The binder covers a patch of the co-chaperonin GroES from Thermodesulfobacteriota where several strands meet their neighbouring loops, mixing charged side chains with small hydrophobic surfaces and exposed backbone. All structures and outcomes here are predictions, and none comes from an experiment.

Target sequence: MAIKPLSDKVLLKPIKTPETTKGGIIIPETAHTEAGSAQEGEVLAVGNGRLQMDGSVIPLIAKKGDRVVYIDYGGTEVNVEGEDCLILQEAAILAILES

Starting antibody Fv: VH: EVQLQQSGPELVKPGASVKISCKASGYSFLDYYMNWVKQSHGKSLEWIGDILPSIAFPSYNQKFKARATLTVDKSSSTAYMELRSLTSEDSAVYYCVKSGSGGGDGLLMDVWGTGTTVTVSS VL: DIVMTQSPASLAVSLGQRATISCRASKSLLHRGKNYLHWYQQKPGQPPKLLIYLASNLHSGVPVRFSGSGSGTDFTLNIHPVEEEDVATYYCQHDDNYSTTFGSGTKLEIK

This is the structural model for those sequences.
């Protein structure tokens, strides 16, 4: 079974947060901010771009292989070849993590 | 050490198909894109397509899409490229190529396989 | 589709001198502040090897006598000083989500 994201969608794999950070610091659960609900993922596939009313296509900014921060409640869960993945609009990606 | 060991040379007739294997070792096969690249007579390089083994989803250069099929066998860490309806213009060396991790730097073709020579004799 | 034009097709350079290889793209390769243009070296009888990524970054193990420069549509690979082991064909490459394209190659010889 193969999944190809359409339009401005991306397929990503959530990156599991380690039980502790490097260096052994544990972040308390007492912070109940929406900023704490963002998650990291890896972009596995991207759509061909958003089709405009004039027939042109706006390509995606995200690239395959990018490590990203995204909103954890905006996507559709899907299992691909035993991998738990997520399909979301590129707009749900908040940041691309560099090197 | 990362190694990509390809199957041996192929001599085939026009109209036939060929299926080339690429056995990967020394890295996590499922996590990195595998590319296939054609090189005719030591000339230009042409990208055929790639596949991410974990999701088994191929992407193709439009030039090859009708005739090429990329697959993987996860249990043996082996990628395959099948090319159908061969002509003399398909005589070339074919490489499998591992891409490195993205991380904002793109999918860099950092490890190349040993190459498989395909000769289509008319 | 992006056309990658390399020049010259071949050049001969004396040992210790500078070799300069150009790659021109039909449109800008700049994306998110980075130029998605890479350089490869292919010695006779061997598969290609990655030399330089994102226009100017040396891949691990590549000698500092190789350098890359340029932005947008015009890119240059320099080799200085040229050594005997540098006899090879050099390719530029652009990648994006939808395709990848290689230049036609530049053959470097020692004269």
């Amino acid at each position: 079974m193969a999944i190809k994201p359409l339009s401005d969608k991306v397929l990503l794999k959530p990156i599991k947060t380690p039980e502790t950070t490097k260096g052994g610091i544990i972040i308390p659960e007492t912070a109940h901010t929406e900023a704490g609900s963002a998650q990291e993922g890896e972009v596995l596939a991207v759509g061909n771009g958003r089709l405009q009313m004039d027939g042109s296509v706006i390509p995606l900014i995200a690239k395959k292989g990018d490590r990203v921060v995204y909103i954890d409640y905006g996507g559709t869960e899907v299992n691909v070849e035993g991998e738990d993945c997520l399909i979301l609009q590129e707009a749900a990606i908040l940041a691309i993590l560099e090197s | 050490e990362v190694q990509l060991q390809q199957s041996g040379p192929e001599l085939v007739k026009p109209g036939a198909s060929v299926k080339i294997s690429c056995k990967a070792s020394g890295y996590s096969f499922l996590d990195y894109y595998m590319n296939w690249v054609k090189q005719s007579h030591g000339k230009s390089l042409e990208w055929i397509g790639d596949i991410l083994p974990s999701i088994a989803f191929p992407s193709y250069n439009q030039k090859f899409k009708a005739r090429a099929t990329l697959t993987v066998d996860k249990s043996s860490s082996t990628a395959y490229m099948e090319l159908r309806s061969l002509t003399s213009e398909d005589s070339a060396v074919y490489y499998c190529v591992k891409s490195g991790s993205g991380g904002g730097d793109g999918l860099l073709m950092d490890v190349w396989g040993t190459g498989t020579t395909v000769t289509v004799s008319s | 589709d992006i056309v990658m034009t390399q020049s010259p097709a071949s050049l001969a350079v004396s040992l210790g001198q500078r070799a300069t290889i150009s790659c021109r793209a039909s449109k800008s390769l700049l994306h998110r502040g980075k130029n998605y243009l890479h350089w490869y070296q292919q010695k006779p009888g061997q598969p290609p090897k990655l030399l330089i990524y994102l226009a100017s970054n040396l891949h691990s193990g590549v000698p500092v006598r190789f350098s890359g420069s340029g932005s947008g549509t015009d890119f240059t690979l320099n080799i200085h000083p040229v050594e005997e082991e540098d006899v090879a064909t050099y390719y530029c490459q652009h990648d994006d989500n939808y395709s990848t394209t290689f230049g036609s190659g530049t053959k470097l010889e020692i004269k």

Numbering runs sequentially along each chain. Binder residues are marked VH or VL, and unmarked residues belong to the target. Each design is built on the working design, the best so far, and its mutations carry forward only if it takes over that role.

## Design 1

With VH Phe57→Glu, VH Gly104→Gln and VL Asn97→Asp, the binder is predicted to hold the target far less firmly. No reliable pose emerges. In the starting design, VH Phe57 (CDR-H2) rests on Ala2 and Ile3, VH Gly104 (CDR-H3) grazes Asp66, and VL Asn97 (CDR-L3) hydrogen-bonds to the backbone of Ala62 and Lys64. Putting a charge on a hydrophobic contact may be costly, though the three effects cannot be separated.

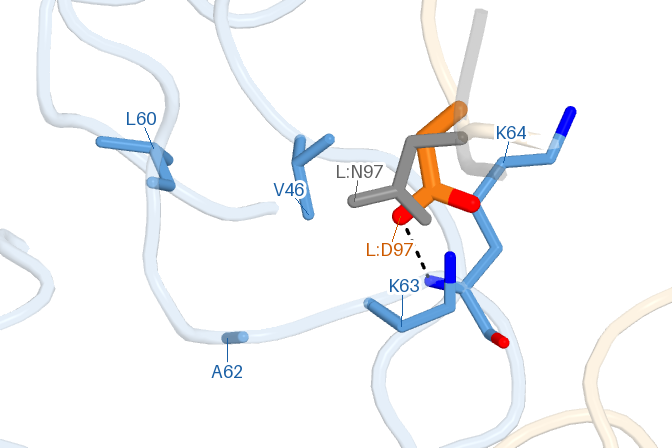
VL Asn97→Asp near Ala62, Lys63 and Lys64, with the old side chain gray, the new one orange and target residues blue. These views use one predicted model apiece and draw its polar contacts as dashes; some don't hold up in repeat predictions, and the text doesn't count them.

## Design 2

Per the model, VH Leu107→Trp, VL Lys34→Arg and VL Asn97→Asp probably impair recognition severely. VH Leu107 lies against Lys64, whereas tryptophan hardly reaches it, and arginine fails to keep the salt bridge from VL Lys34 (CDR-L1) to Glu98. VL Asp97 gains a salt bridge with Lys63 but drops the backbone bond to Ala62. The new charge pair apparently cannot offset the losses.

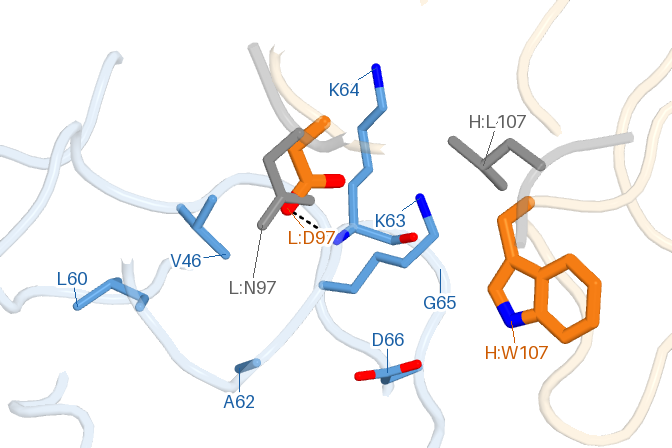
VL Asn97→Asp and VH Leu107→Trp beside Lys63, Lys64 and Gly65.

## Design 3

After VH Leu52→Trp, VH Ala56→Val and VL Tyr36→Arg, predicted affinity is much lower, and the binder cannot be placed with confidence. The original residues skim Leu44, contact Glu81 and lean on Lys63, respectively. Extra bulk may crowd CDR-H2, and arginine may repel Lys63.

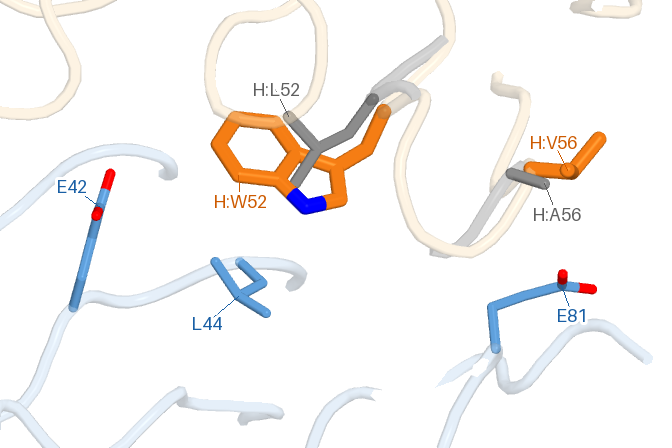
VH Leu52→Trp and VH Ala56→Val, overlaid on the earlier pose near Glu42, Leu44 and Glu81.

## Design 4

According to the structural model, VH Tyr33→Phe, VL Asn97→Asp and VL Tyr98→Ser decrease binding. VH Phe33 (CDR-H1) still lies against Lys64. VL Asp97 again pairs with Lys63, but VL Asp95 loses its own salt bridge there, suggesting that one acid merely replaces the other. Serine gives up VL Tyr98's hydrogen bond to the Gly47 backbone and its packing against Asn48 and Pro59.

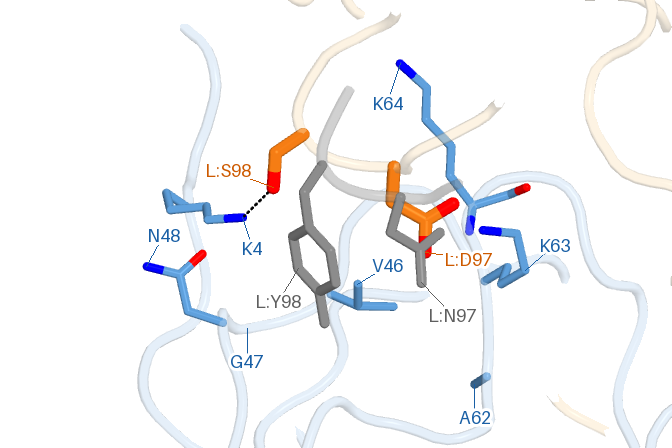
VL Asn97→Asp and VL Tyr98→Ser near Gly47, Asn48 and Lys63.

## Design 5

The binder with VH Tyr33→Gly, VL Arg32→Leu and VL Asn97→Leu is expected to fall far short of the working design. Its pose is uncertain. VL Arg32 normally forms a salt bridge with Asp66, bonds to the Ile61 backbone and touches Ile61, Lys63 and Ile96. Leucine supplies neither that charge nor asparagine's amide, and glycine strips a ring away from Lys64, so several losses could contribute.

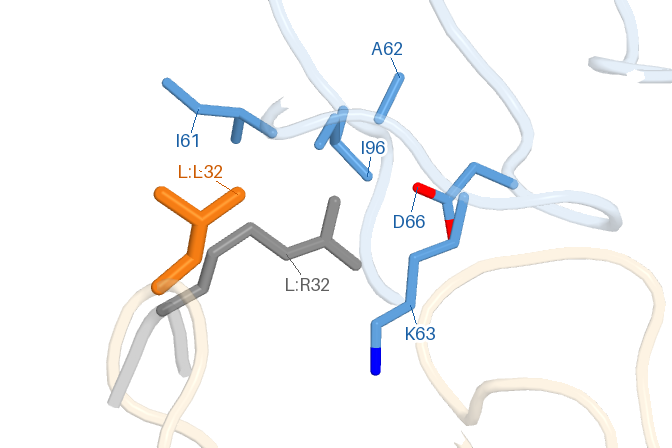
VL Arg32→Leu near Ile61, Asp66 and Ile96.

## Design 6

With VH Tyr33→Trp, VH Gly102→Leu and VL Tyr36→Phe, the modelled binder holds the target more firmly. This becomes the working design. VH Trp33 keeps the Lys64 contact, extends onto Leu44 and hydrogen-bonds to Glu42, a natural fit for a broad ring carrying an NH donor. VL Phe36 rests on Lys63 without needing a hydroxyl, while VH Leu102 finds no lasting partner. Elsewhere, the VL Lys34 salt bridge to Glu98 lapses. Tryptophan is the likeliest source of the gain, but it is not tested alone.

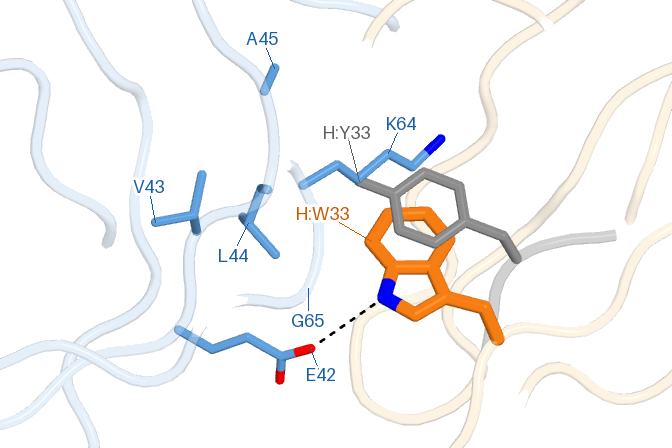
VH Tyr33→Trp among Glu42, Leu44 and Lys64.

## Design 7

Per the model, VH Asp50→Ser, VH Pro58→Tyr and VH Gly106→Thr probably do major harm to recognition. No dependable pose is found. Serine cannot reproduce the salt bridge from VH Asp50 to Lys64. VH Pro58 only brushes Met1 and Ala2, and VH Gly106 bonds to Asp66 through its backbone, but replacing proline and glycine could also reshape their loops.

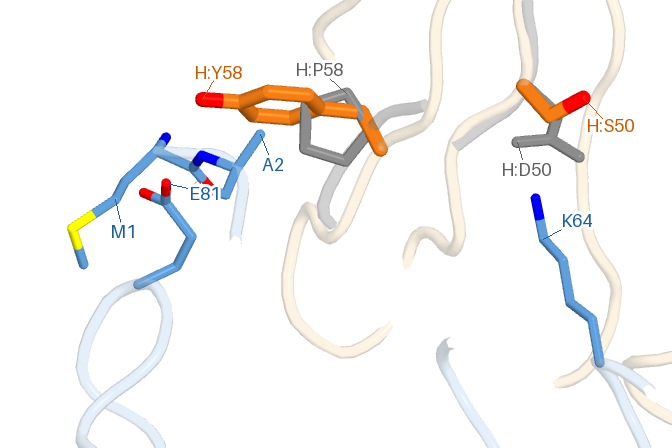
VH Pro58→Tyr and VH Asp50→Ser, overlaid on the earlier pose near Met1, Ala2 and Lys64.

## Design 8

After VH Ile55→Val, VH Leu102→Gly and VL Asp95→Glu, computed affinity is higher, making this the working design. VH Val55 keeps isoleucine's contacts with Lys13 and Glu83 and exchanges Leu44 for Val80. The restored VH Gly102 makes a backbone-to-backbone hydrogen bond with Arg67, perhaps helped by its flexibility. VL Glu95, like the aspartate before it, scarcely meets Lys63, while VL Lys34 regains Glu98.

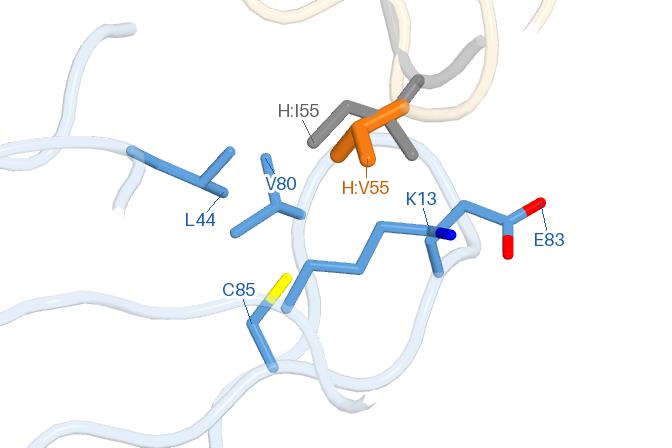
VH Ile55→Val beside Lys13, Leu44, Val80 and Glu83.

## Design 9

According to the structural model, VH Ser59→Val, VH Leu107→Val and VL Arg32→Val sharply decrease binding. VH Ser59's hydrogen bond to Lys64 disappears, and the shorter VH Val107 draws back from Lys64 and Gly65. VL Val32 still touches Ile61 but loses its backbone hydrogen bond, along with Ile96 and the Asp66 salt bridge. Valine seems to lack the reach or polarity these sites use.

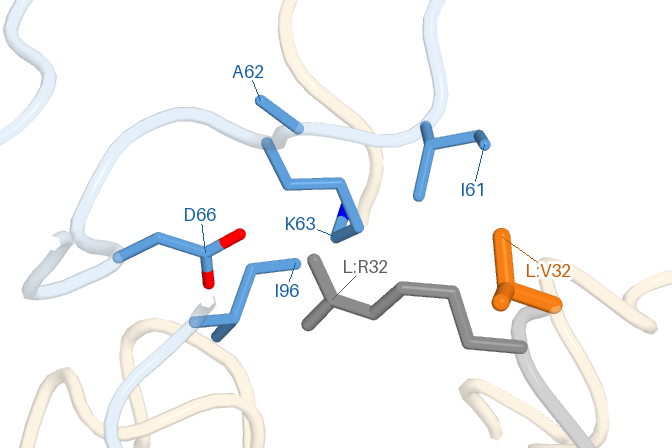
VL Arg32→Val near Ile61, Asp66 and Ile96.

## Design 10

The binder with VH Ser59→Asp, VL Arg32→Leu and VL Lys34→Tyr is predicted to underperform the working design badly. VH Asp59 turns the hydrogen bond with Lys64 into a salt bridge. However, VL Leu32 retains only packing on Ile61, and VL Tyr34 makes no stable contact. CDR-L1 thus loses its charge pairs with Asp66 and Glu98, which probably outweighs the new one.

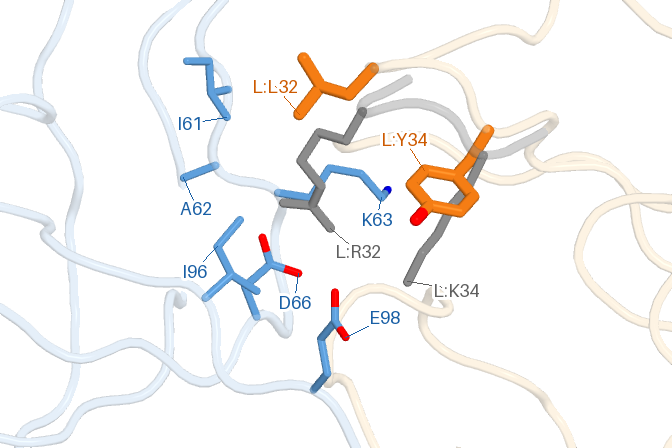
VL Arg32→Leu and VL Lys34→Tyr near Ile61, Asp66 and Glu98.

## Design 11

With the reversions VH Trp33→Tyr, VH Val55→Ile and VL Glu95→Asp, the binder is expected to hold the target less firmly. VH Tyr33 bonds to the Leu44 backbone but gives up Glu42 and the packing on Leu44. VH Ile55 touches Leu44 instead of Lys13, while VH Phe57 leaves Leu44 and picks up Ile3. VL Asp95 makes a backbone hydrogen bond with Lys63. Tryptophan and valine may together arrange the VH side better.

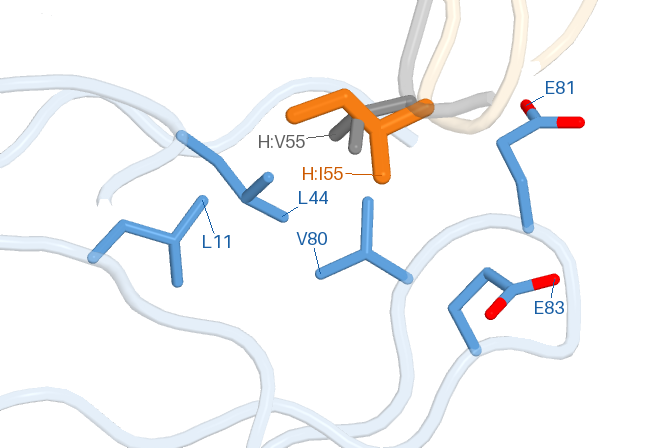
VH Val55→Ile near Leu44, Val80 and Glu83, with the old binder overlaid on the new pose.

## Design 12

Per the model, VH Leu52→Asn, VH Phe57→Gln and VL Phe36→Ile probably impair recognition greatly. The complex has no trustworthy pose. In the working design, VH Phe57 covers Leu11, Leu44 and Ala45, a nonpolar patch that glutamine should suit poorly. VL Phe36 offers Lys63 a flat face that isoleucine lacks, while VH Leu52 only skirts Glu42 and Leu44.

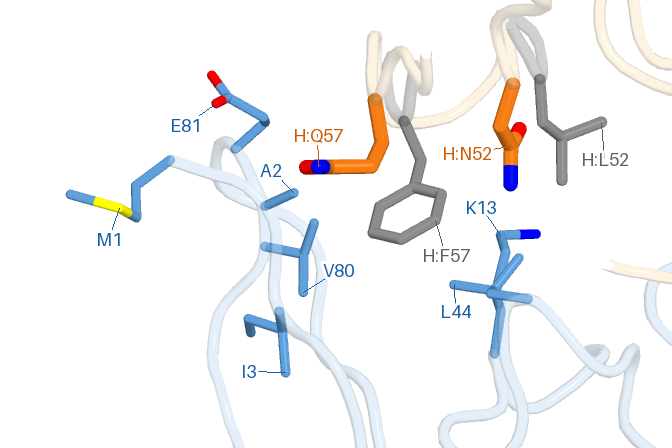
VH Phe57→Gln and VH Leu52→Asn, overlaid on the earlier pose near Ile3, Leu44 and Val80.

## Design 13

After VH Phe57→Leu, VH Asp105→Asn and VL Lys34→Tyr, predicted affinity is far lower, again without a convincing pose. VH Asp105 has only a glancing contact with Ser99. Leucine keeps VH position 57 hydrophobic, so the ring's size may matter too, but losing the charge that pairs VL Lys34 with Glu98 is another possible explanation.

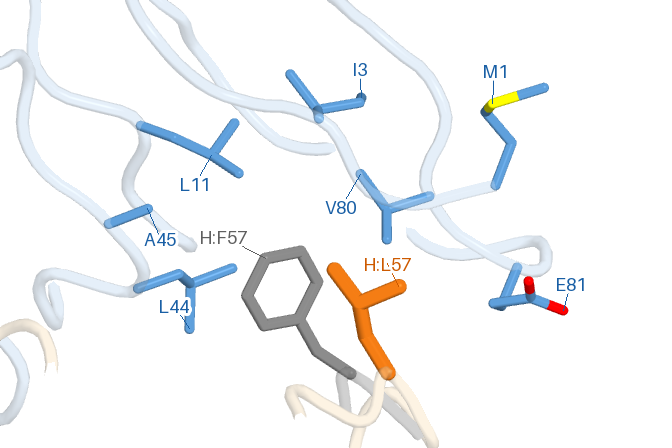
VH Phe57→Leu, overlaid on the earlier pose near Leu11, Leu44 and Ala45.

## Design 14

According to the structural model, VH Trp33→Tyr, VH Val55→Leu and VL Glu95→Asp strongly decrease binding. As in design 11, VH Tyr33 loses Glu42, and VH position 55 swaps Lys13 for Leu44. VL Asp95 forms a salt bridge with Lys63, but VH Ser59 releases Lys64. The two designs differ only at VH position 55, so the steeper fall points to leucine suiting it less well than isoleucine. Their contacts match, so the reason may be shape, since isoleucine and valine both branch next to the backbone.

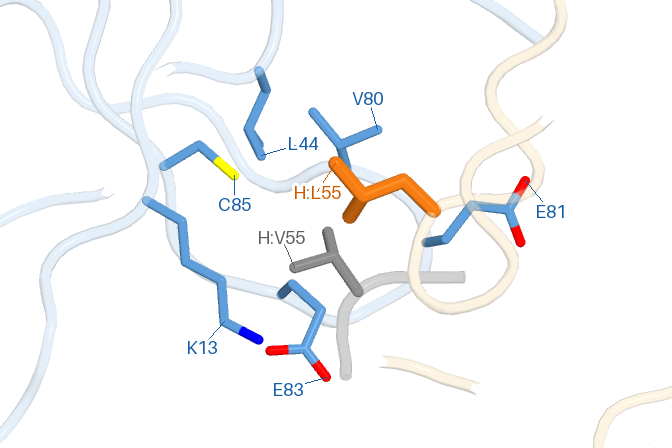
VH Val55→Leu beside Lys13, Leu44, Val80 and Glu83.

## Design 15

The binder with VH Gly102→Arg, VL His31→Leu and VL Arg32→His is predicted to trail the working design. VH Arg102 forms a salt bridge with Glu42, but trades its backbone bond with Arg67 for an approach between like charges. VL Leu31 abandons histidine's contacts with Ile61 and Lys63. VL His32 loses Asp66 and Ile96, yet bonds to the Leu60 backbone, which may soften the loss.

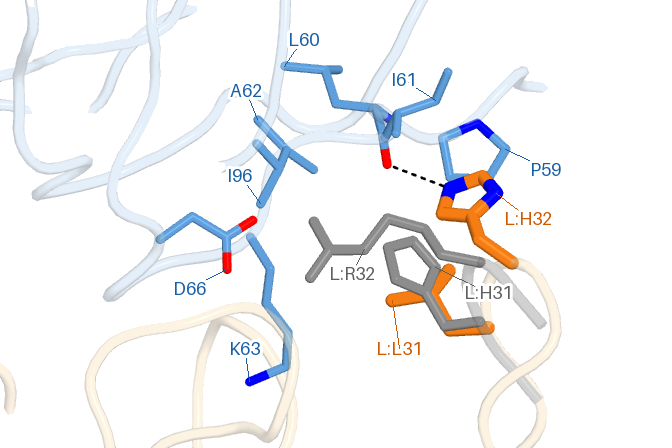
VL Arg32→His and VL His31→Leu near Leu60, Ile61 and Asp66.

## Design 16

With VH Gly100→Asn, VH Gly103→Thr and VL Leu30→Glu, the binder is predicted to hold the target more firmly. It becomes the working design. Neither VH position 100 nor VL position 30 has a steady target contact before or after, and VH Thr103 keeps glycine's backbone bond with Ser99. The mutated residues' contacts therefore do not explain the gain. Elsewhere, VH Ala56 meets Glu81 and VL Glu95 forms a salt bridge with Lys63, possibly because the loops settle differently.

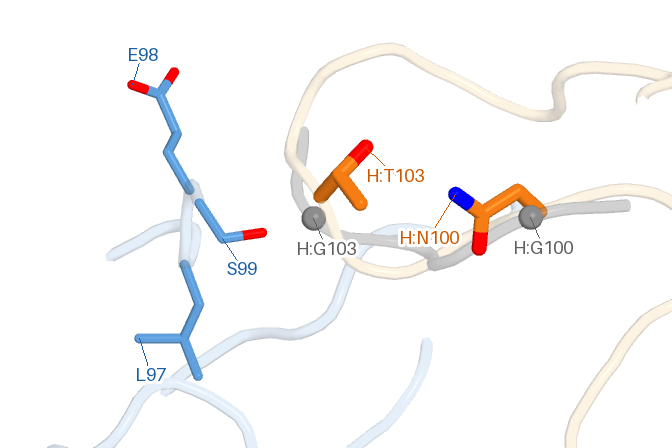
VH Gly103→Thr and VH Gly100→Asn near Leu97, Glu98 and Ser99.

## Design 17

Per the model, VH Gly106→Ser, VL Glu95→Pro and VL Asn97→Ser probably impair recognition. Proline removes the salt bridge with Lys63. VL Ser97 keeps the bond to the Lys64 backbone but no longer packs against Val46 or Lys63. VH Ser106 picks up Gly65, while VH Thr103 lets go of Ser99. The thinner coverage of Lys63 is a plausible cause.

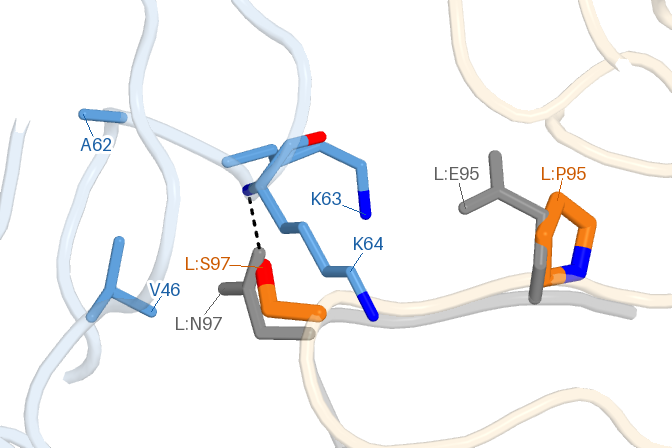
VL Asn97→Ser and VL Glu95→Pro near Val46, Lys63 and Lys64.

## What this target wants

Design 16 is the best overall, with a confidently modelled interface and predicted binding far above the start. It carries VH Tyr33→Trp, VH Ile55→Val, VH Gly100→Asn, VH Gly103→Thr, VL Leu30→Glu, VL Tyr36→Phe and VL Asp95→Glu.

Final sequence: VH: EVQLQQSGPELVKPGASVKISCKASGYSFLDYWMNWVKQSHGKSLEWIGDILPSVAFPSYNQKFKARATLTVDKSSSTAYMELRSLTSEDSAVYYCVKSNSGTGDGLLMDVWGTGTTVTVSS VL: DIVMTQSPASLAVSLGQRATISCRASKSLEHRGKNFLHWYQQKPGQPPKLLIYLASNLHSGVPVRFSGSGSGTDFTLNIHPVEEEDVATYYCQHEDNYSTTFGSGTKLEIK

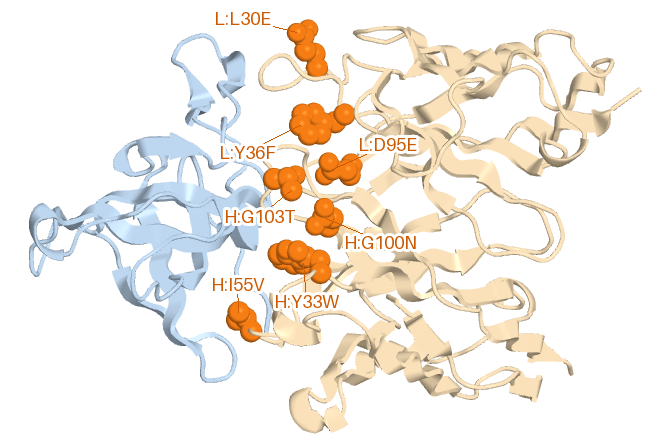
The final complex, with the target pale blue, the binder pale orange and side chains that differ from the start as orange spheres.

The predictions favor surrounding the target's Lys63 and Lys64 with both packing surfaces and polar partners. Lys64 takes the acid of VH Asp50, the hydroxyl of VH Ser59 and packing from VH Leu107 and VH Trp33, whose ring also reaches Glu42 and Leu44. Lys63 takes the acid of VL Glu95, the ring of VL Phe36 and contact from VL Asn97.

On the nonpolar patch of Leu11, Leu44, Ala45 and Val80, they favor aromatic VH Phe57, with small, branched VH Val55 alongside. Asp66 and Glu98 call for the positive charges of VL Arg32 and VL Lys34. The exposed backbone at Ile61 and Gly47 suits hydrogen-bonding rings, VL His31 and VL Tyr98, while VH Gly102 lets CDR-H3 pair backbone to backbone with the target.

Because mutations come in groups, most single-site preferences remain inferences. The predictions argue against leucine at VH position 55, giving up the ring at VH position 57, neutralizing the positive residues of CDR-L1, and adding a salt bridge at the expense of established contacts.